# Designing a nanobody against an SRPBCC protein

The target is an SRPBCC domain-containing protein from *Amycolatopsis*.

Target sequence: MPYPPERLWAFLVSKEGAEIWLGPGAELPRERGAVYETANGTTGEIRSFHEGDRIRLTWRPKDWDHDSTMQVTVSGTGQKSTLRFHQEWLSGPEERAGQRAYWKDVTERVVAALAER

Starting nanobody, numbered sequentially: QVQLVESGGGSVQAGGSLRLSCAASGYTSRIFVMGWFRQAPGKEREGVAALLTRSQYTYYADSVKGRFTVSLDNAKNTVYLQMNSLKPEDTALYYCAAALFYAGSMLSPENYDYWGQGTQVTVSA

All structures and effects on binding here are computed predictions, not measurements.

## Trial 1

Problem: Binder M106, in CDR3, only grazes target Y102. What does M106→L do?

Solution: Predicted binding is improved, and this design becomes the current lead. L106 makes no lasting contact, while binder R54 gains packing against target D105 and binder Y59 trades target G98 for E94. The benefit may be indirect.

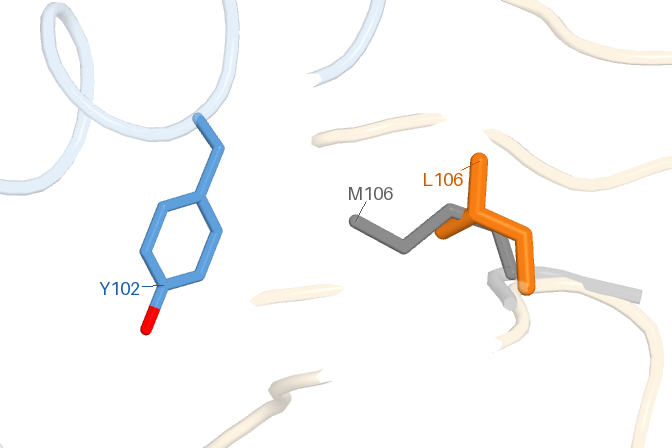
M106→L near target Y102, with the old side chain gray, the new one orange and target residues blue. Throughout, dashed lines are the polar contacts of just the one model drawn; the discussion ignores those that don't recur across predictions.

## Trial 2

Problem: Binder I31 (CDR1) hydrogen-bonds through its backbone to target R109, while S55 (CDR2) bonds to target D105 and N111 (CDR3) to target D63. How do I31→T, S55→T and N111→Y fare together?

Solution: The variant comes out behind in the prediction. Y111 keeps its bond and packs against target K62 and D63, but both threonines lose their predecessors' hydrogen bonds, which may outweigh that gain.

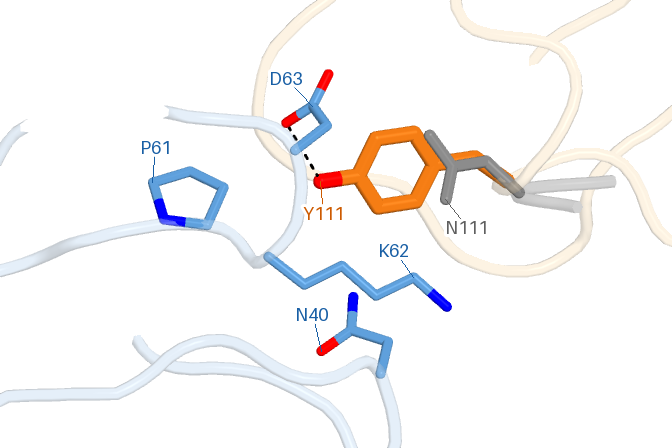
N111→Y with target N40, P61, K62 and D63.

## Trial 3

Problem: In CDR2, L52 touches target A101, and R54 lies against target D105, E108 and R109. In CDR3, A103 touches target W59 and P61. What follows from L52→F, R54→F and A103→Y?

Solution: The set is expected to enhance affinity and joins the current lead. In a shifted pose, F52 covers target A101, Y102 and D105, F54 covers target E108, R109 and A112, and Y103 bonds backbone to backbone with target D63. Aromatic packing on the helix and removing a positive charge beside R109 may both help, though no replacement is isolated.

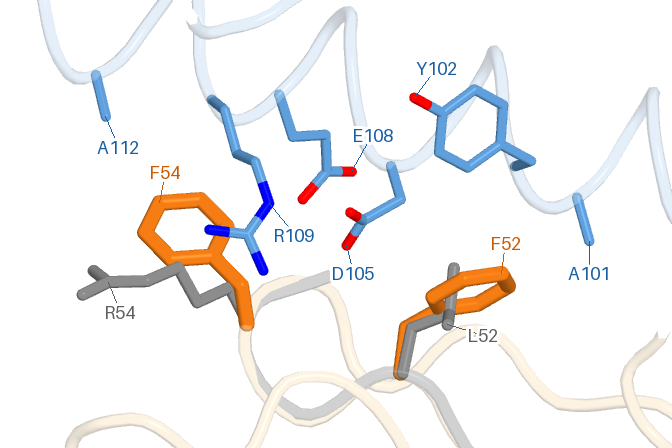
L52→F and R54→F with target A101, Y102, D105 and R109, the old binder overlaid on the new pose.

## Trial 4

Problem: Binder Y103 shares a backbone hydrogen bond with target D63. What happens with Y103→G?

Solution: Predicted binding is reduced. G103 merely brushes target P61 and W64, and both it and binder N111 lose their bonds to target D63. Glycine probably leaves the loop too flexible.

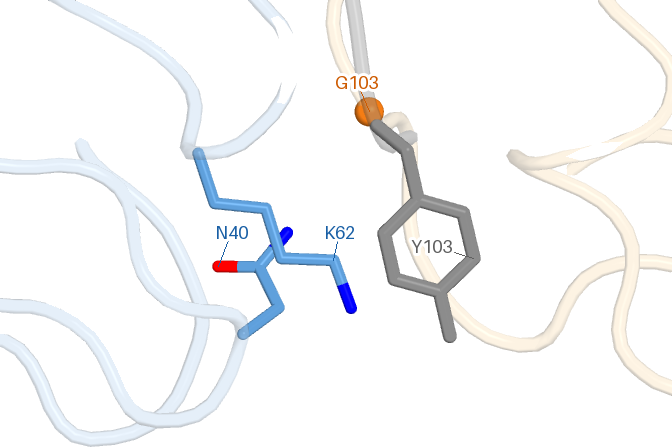
Y103→G with target N40 and K62.

## Trial 5

Problem: The backbone of binder G104, in CDR3, hydrogen-bonds to target W64. How does G104→R compare?

Solution: It is expected to reduce affinity greatly. R104 rests against W64 without that bond, and binder Y103 loses its bond to target D63. The loop may need glycine's small size or backbone freedom here.

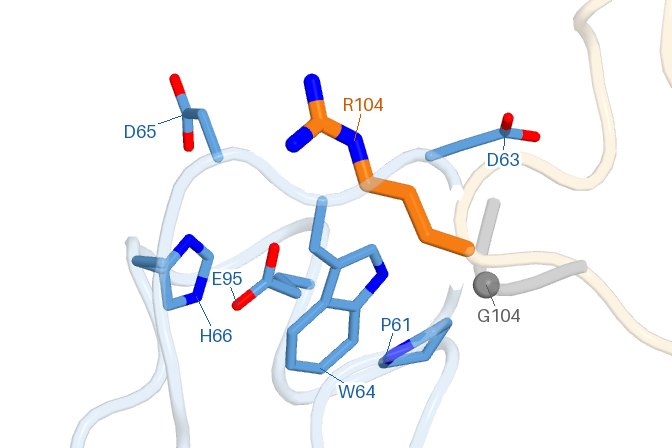
G104→R with target P61, D63, W64 and E95.

## Trial 6

Problem: Binder S55 bonds to target D105. In CDR3, F101 touches target P24 and N40, while binder Y102 bonds to target N40 and Q99. What do S55→H, F101→I and Y102→W do?

Solution: They come out far behind in the prediction. No reliable pose emerges, so contacts cannot show which replacement is responsible.

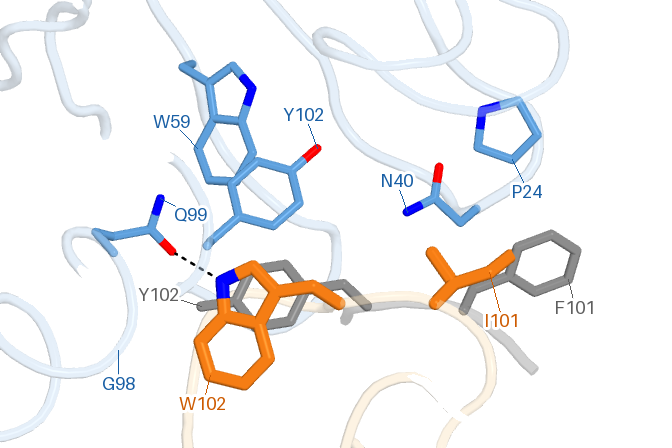
Y102→W and F101→I with target P24, N40, W59 and Q99.

## Trial 7

Problem: Binder F32 (CDR1) touches target Y102 and R109, Y57 (CDR2) bonds to target E108, and Y103 bonds to target D63. What about F32→D, Y57→F and Y103→F?

Solution: Predicted binding is sharply reduced, and the binder's placement is uncertain. Exchanging a packing ring for a charge and deleting Y57's hydroxyl are plausible costs, but cannot be separated.

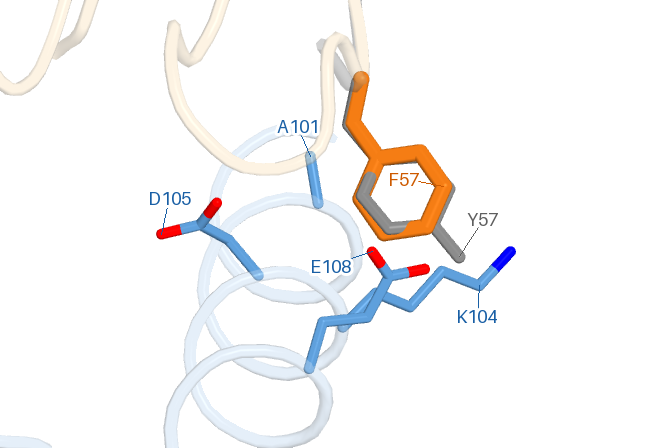
Y57→F with target A101, K104, D105 and E108.

## Trial 8

Problem: Binder Y102 nestles against target W59, Q99 and Y102, bonding to Q99 and, through its backbone, N40. What does Y102→M change?

Solution: A large loss of affinity is expected, with no dependable pose. The site probably favors tyrosine's flat ring and polar tip, a pairing that neither methionine nor the earlier tryptophan reproduces in the same shape.

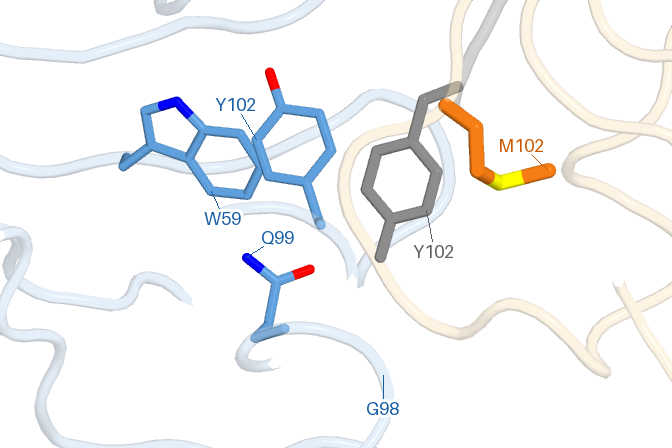
Y102→M with target W59, G98, Q99 and Y102.

## Trial 9

Problem: Binder F54 rests on target E108, R109 and A112. How does F54→Y fare?

Solution: It falls behind in the prediction. Y54 keeps E108 and R109 but loses A112, suggesting that a hydroxyl fits poorly beside this small nonpolar residue.

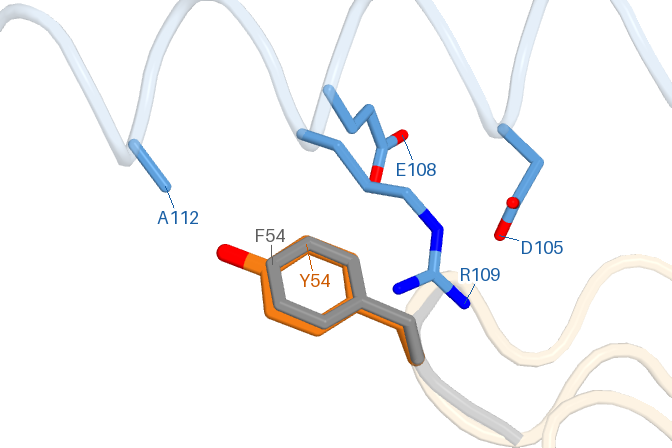
F54→Y with target D105, E108, R109 and A112.

## Trial 10

Problem: Binder S55 bonds to target D105 through both backbone and side chain, and touches target E108. What does S55→K do?

Solution: The replacement is expected to reduce affinity. K55 retains only the E108 contact, and binder Y103 loses its bond to target D63. Serine's short-range hydrogen bonds seem to matter more than a complementary charge.

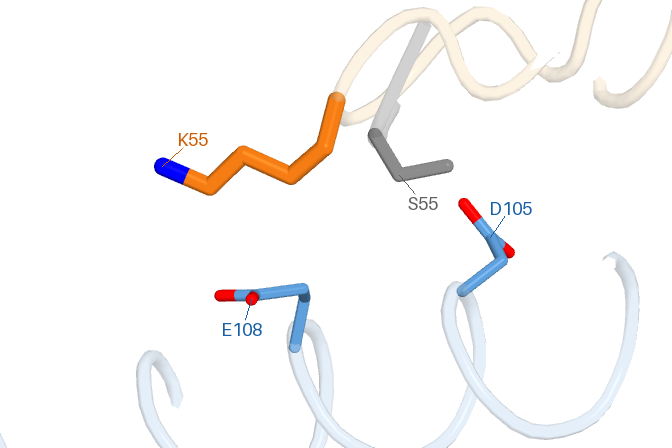
S55→K with target D105 and E108.

## Trial 11

Problem: Binder F32 touches target Y102 and R109, Y57 lies along target K104, D105 and E108, and Y103 bonds to target D63. What follows from F32→L, Y57→F and Y103→P?

Solution: Predicted binding is greatly reduced. The pose shifts: L32 loses target R109, F57 moves to target A97, G98 and A101, and P103 scarcely reaches D63. Proline cannot donate a backbone hydrogen bond, which may be one of several costs.

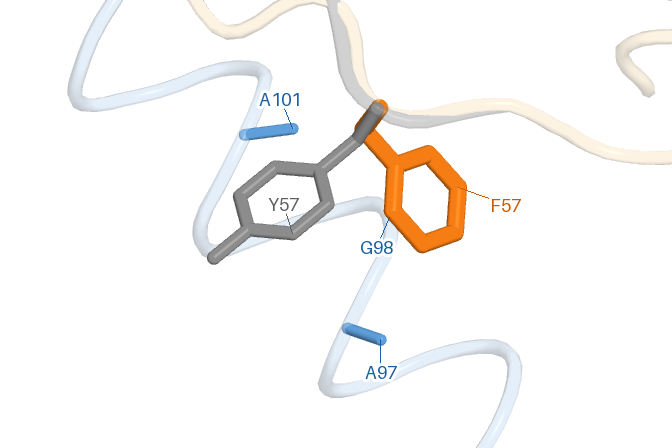
Y57→F with target A97, G98 and A101, the old binder overlaid on the new pose.

## Trial 12

Problem: Binder V33, in CDR1, has no persistent target contact. Does V33→I matter?

Solution: It comes out ahead in the prediction and enters the current lead. I33 has no persistent contact either, so contacts do not explain the gain. Better packing within the nanobody is one possibility.

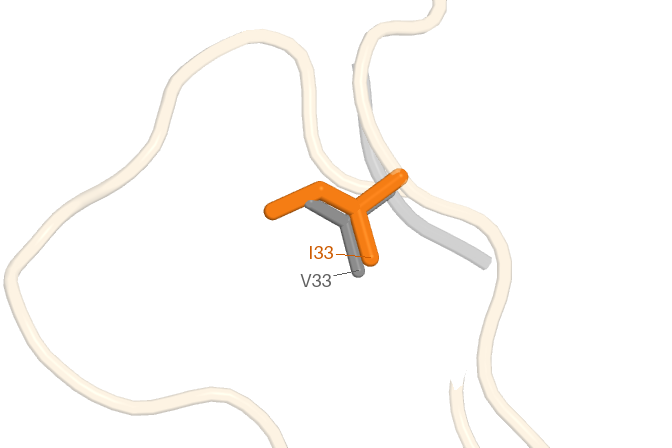
V33→I, with no target residue close enough to draw.

## Trial 13

Problem: Binder L106 now lightly touches target G98. What does L106→Y do?

Solution: Predicted binding is reduced. Y106 still only skims G98, while binder Y57 shifts toward target A101 and loses its bond to target E108. The larger ring may disturb the fit indirectly.

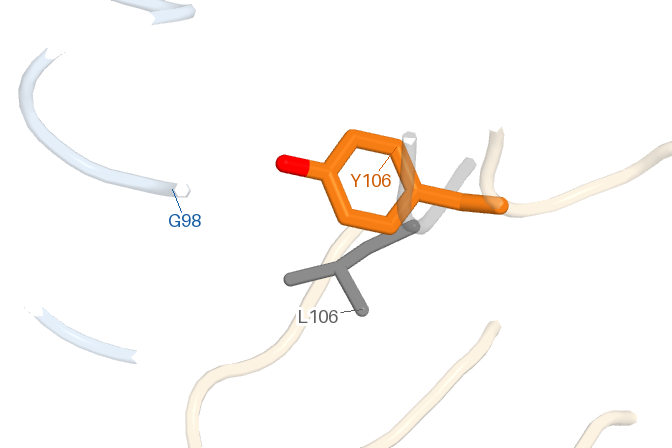
L106→Y with target G98.

## Trial 14

Problem: Binder F32 and F54 both touch target R109, and S55 bonds to target D105. How do F32→L, F54→Q and S55→P fare?

Solution: The trio lands far behind in the prediction, without a trustworthy pose. Losing two rings and serine's hydrogen-bond donors at once probably undermines contact with the helix.

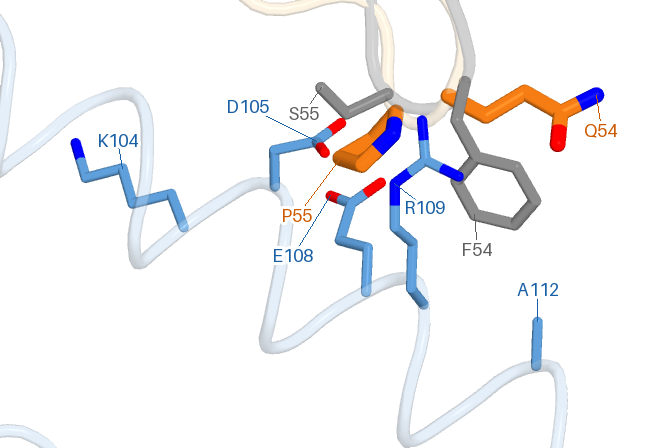
S55→P and F54→Q with target D105, E108, R109 and A112, the variant overlaid on the earlier pose.

## Trial 15

Problem: Binder F101 sits against target loop residues P24 and N40. What happens with F101→Y?

Solution: Predicted binding is essentially unchanged, and the current lead keeps F101. Y101 touches the same pair, so its hydroxyl apparently adds little.

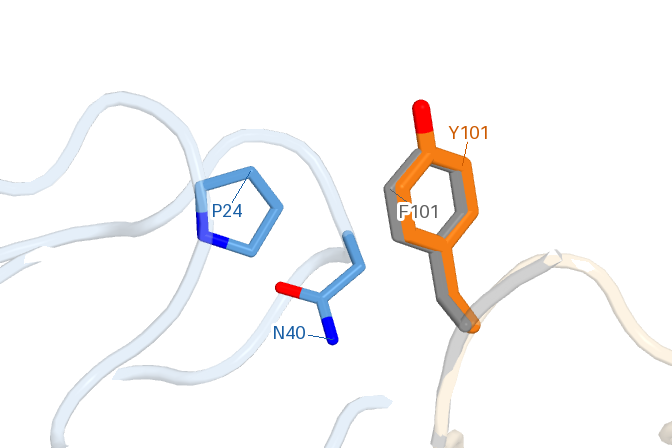
F101→Y with target P24 and N40.

## Trial 16

Problem: What if F101→E puts an acid in place of the binder ring touching target P24 and N40?

Solution: The prediction puts it about level, so F101 again stays. E101 keeps N40 but loses P24, suggesting that the P24 contact contributes little.

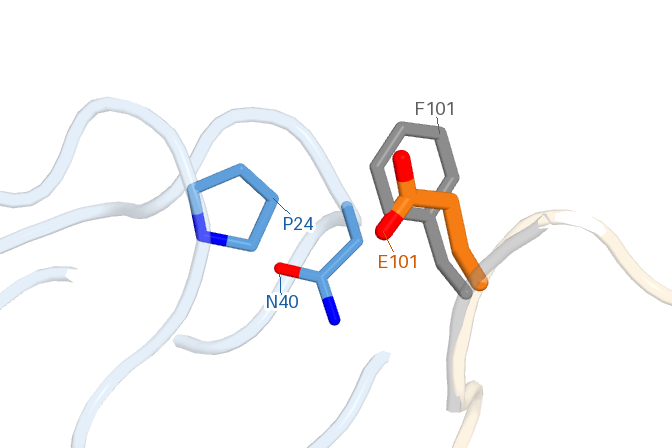
F101→E with target P24 and N40.

## Trial 17

Problem: Binder Y57 bonds to target E108, F101 touches target P24 and N40, and G104 bonds to target W64. What do Y57→F, F101→T and G104→T do?

Solution: They are expected to reduce affinity severely. T104 bonds to target D63 and W64, but F57 keeps only target K104, T101 only target N40, and binder Y102 loses target W59. Given the tolerance at position 101, the other two replacements are likelier causes.

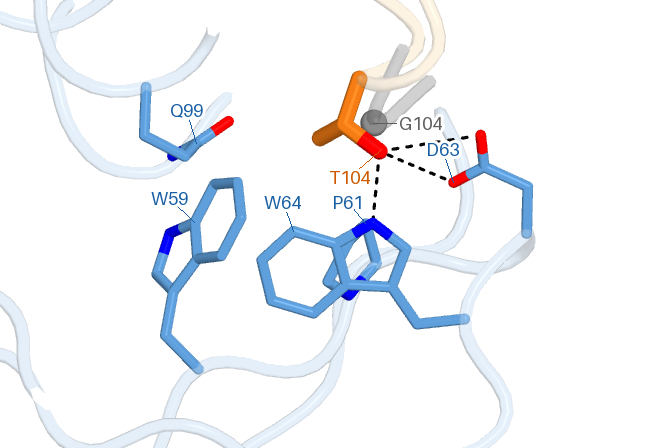
G104→T with target W59, P61, D63, W64 and Q99.

## What the target wants from a binder

The best design carries V33→I, L52→F, R54→F, A103→Y and M106→L. It comes out far ahead of the start in the prediction, with a confidently modelled interface.

Final sequence: QVQLVESGGGSVQAGGSLRLSCAASGYTSRIFIMGWFRQAPGKEREGVAALFTFSQYTYYADSVKGRFTVSLDNAKNTVYLQMNSLKPEDTALYYCAAALFYYGSLLSPENYDYWGQGTQVTVSA

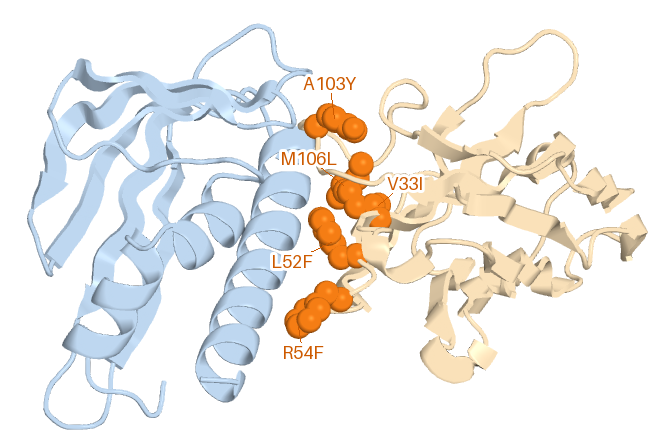
The final complex, with the target pale blue, the binder pale orange and changed side chains as orange spheres.

Along the target helix from A101 to A112, the predictions favor binder phenylalanines at 32, 52 and 54, a small serine at 55 bonding to target D105, and tyrosine at 57 bonding to target E108. Only 54 and 55 are tested singly, and they argue against tyrosine and lysine, respectively.

In CDR3, the predictions favor tyrosine at 102 against target W59 and Q99, then tyrosine at 103 and glycine at 104, whose backbones bond to target D63 and W64. Binder position 101 accepts a ring or an acid, while isoleucine at 33 and leucine at 106 are preferred despite little direct contact. Above all, the predictions discourage replacing binder Y102 or adding bulk at binder G104.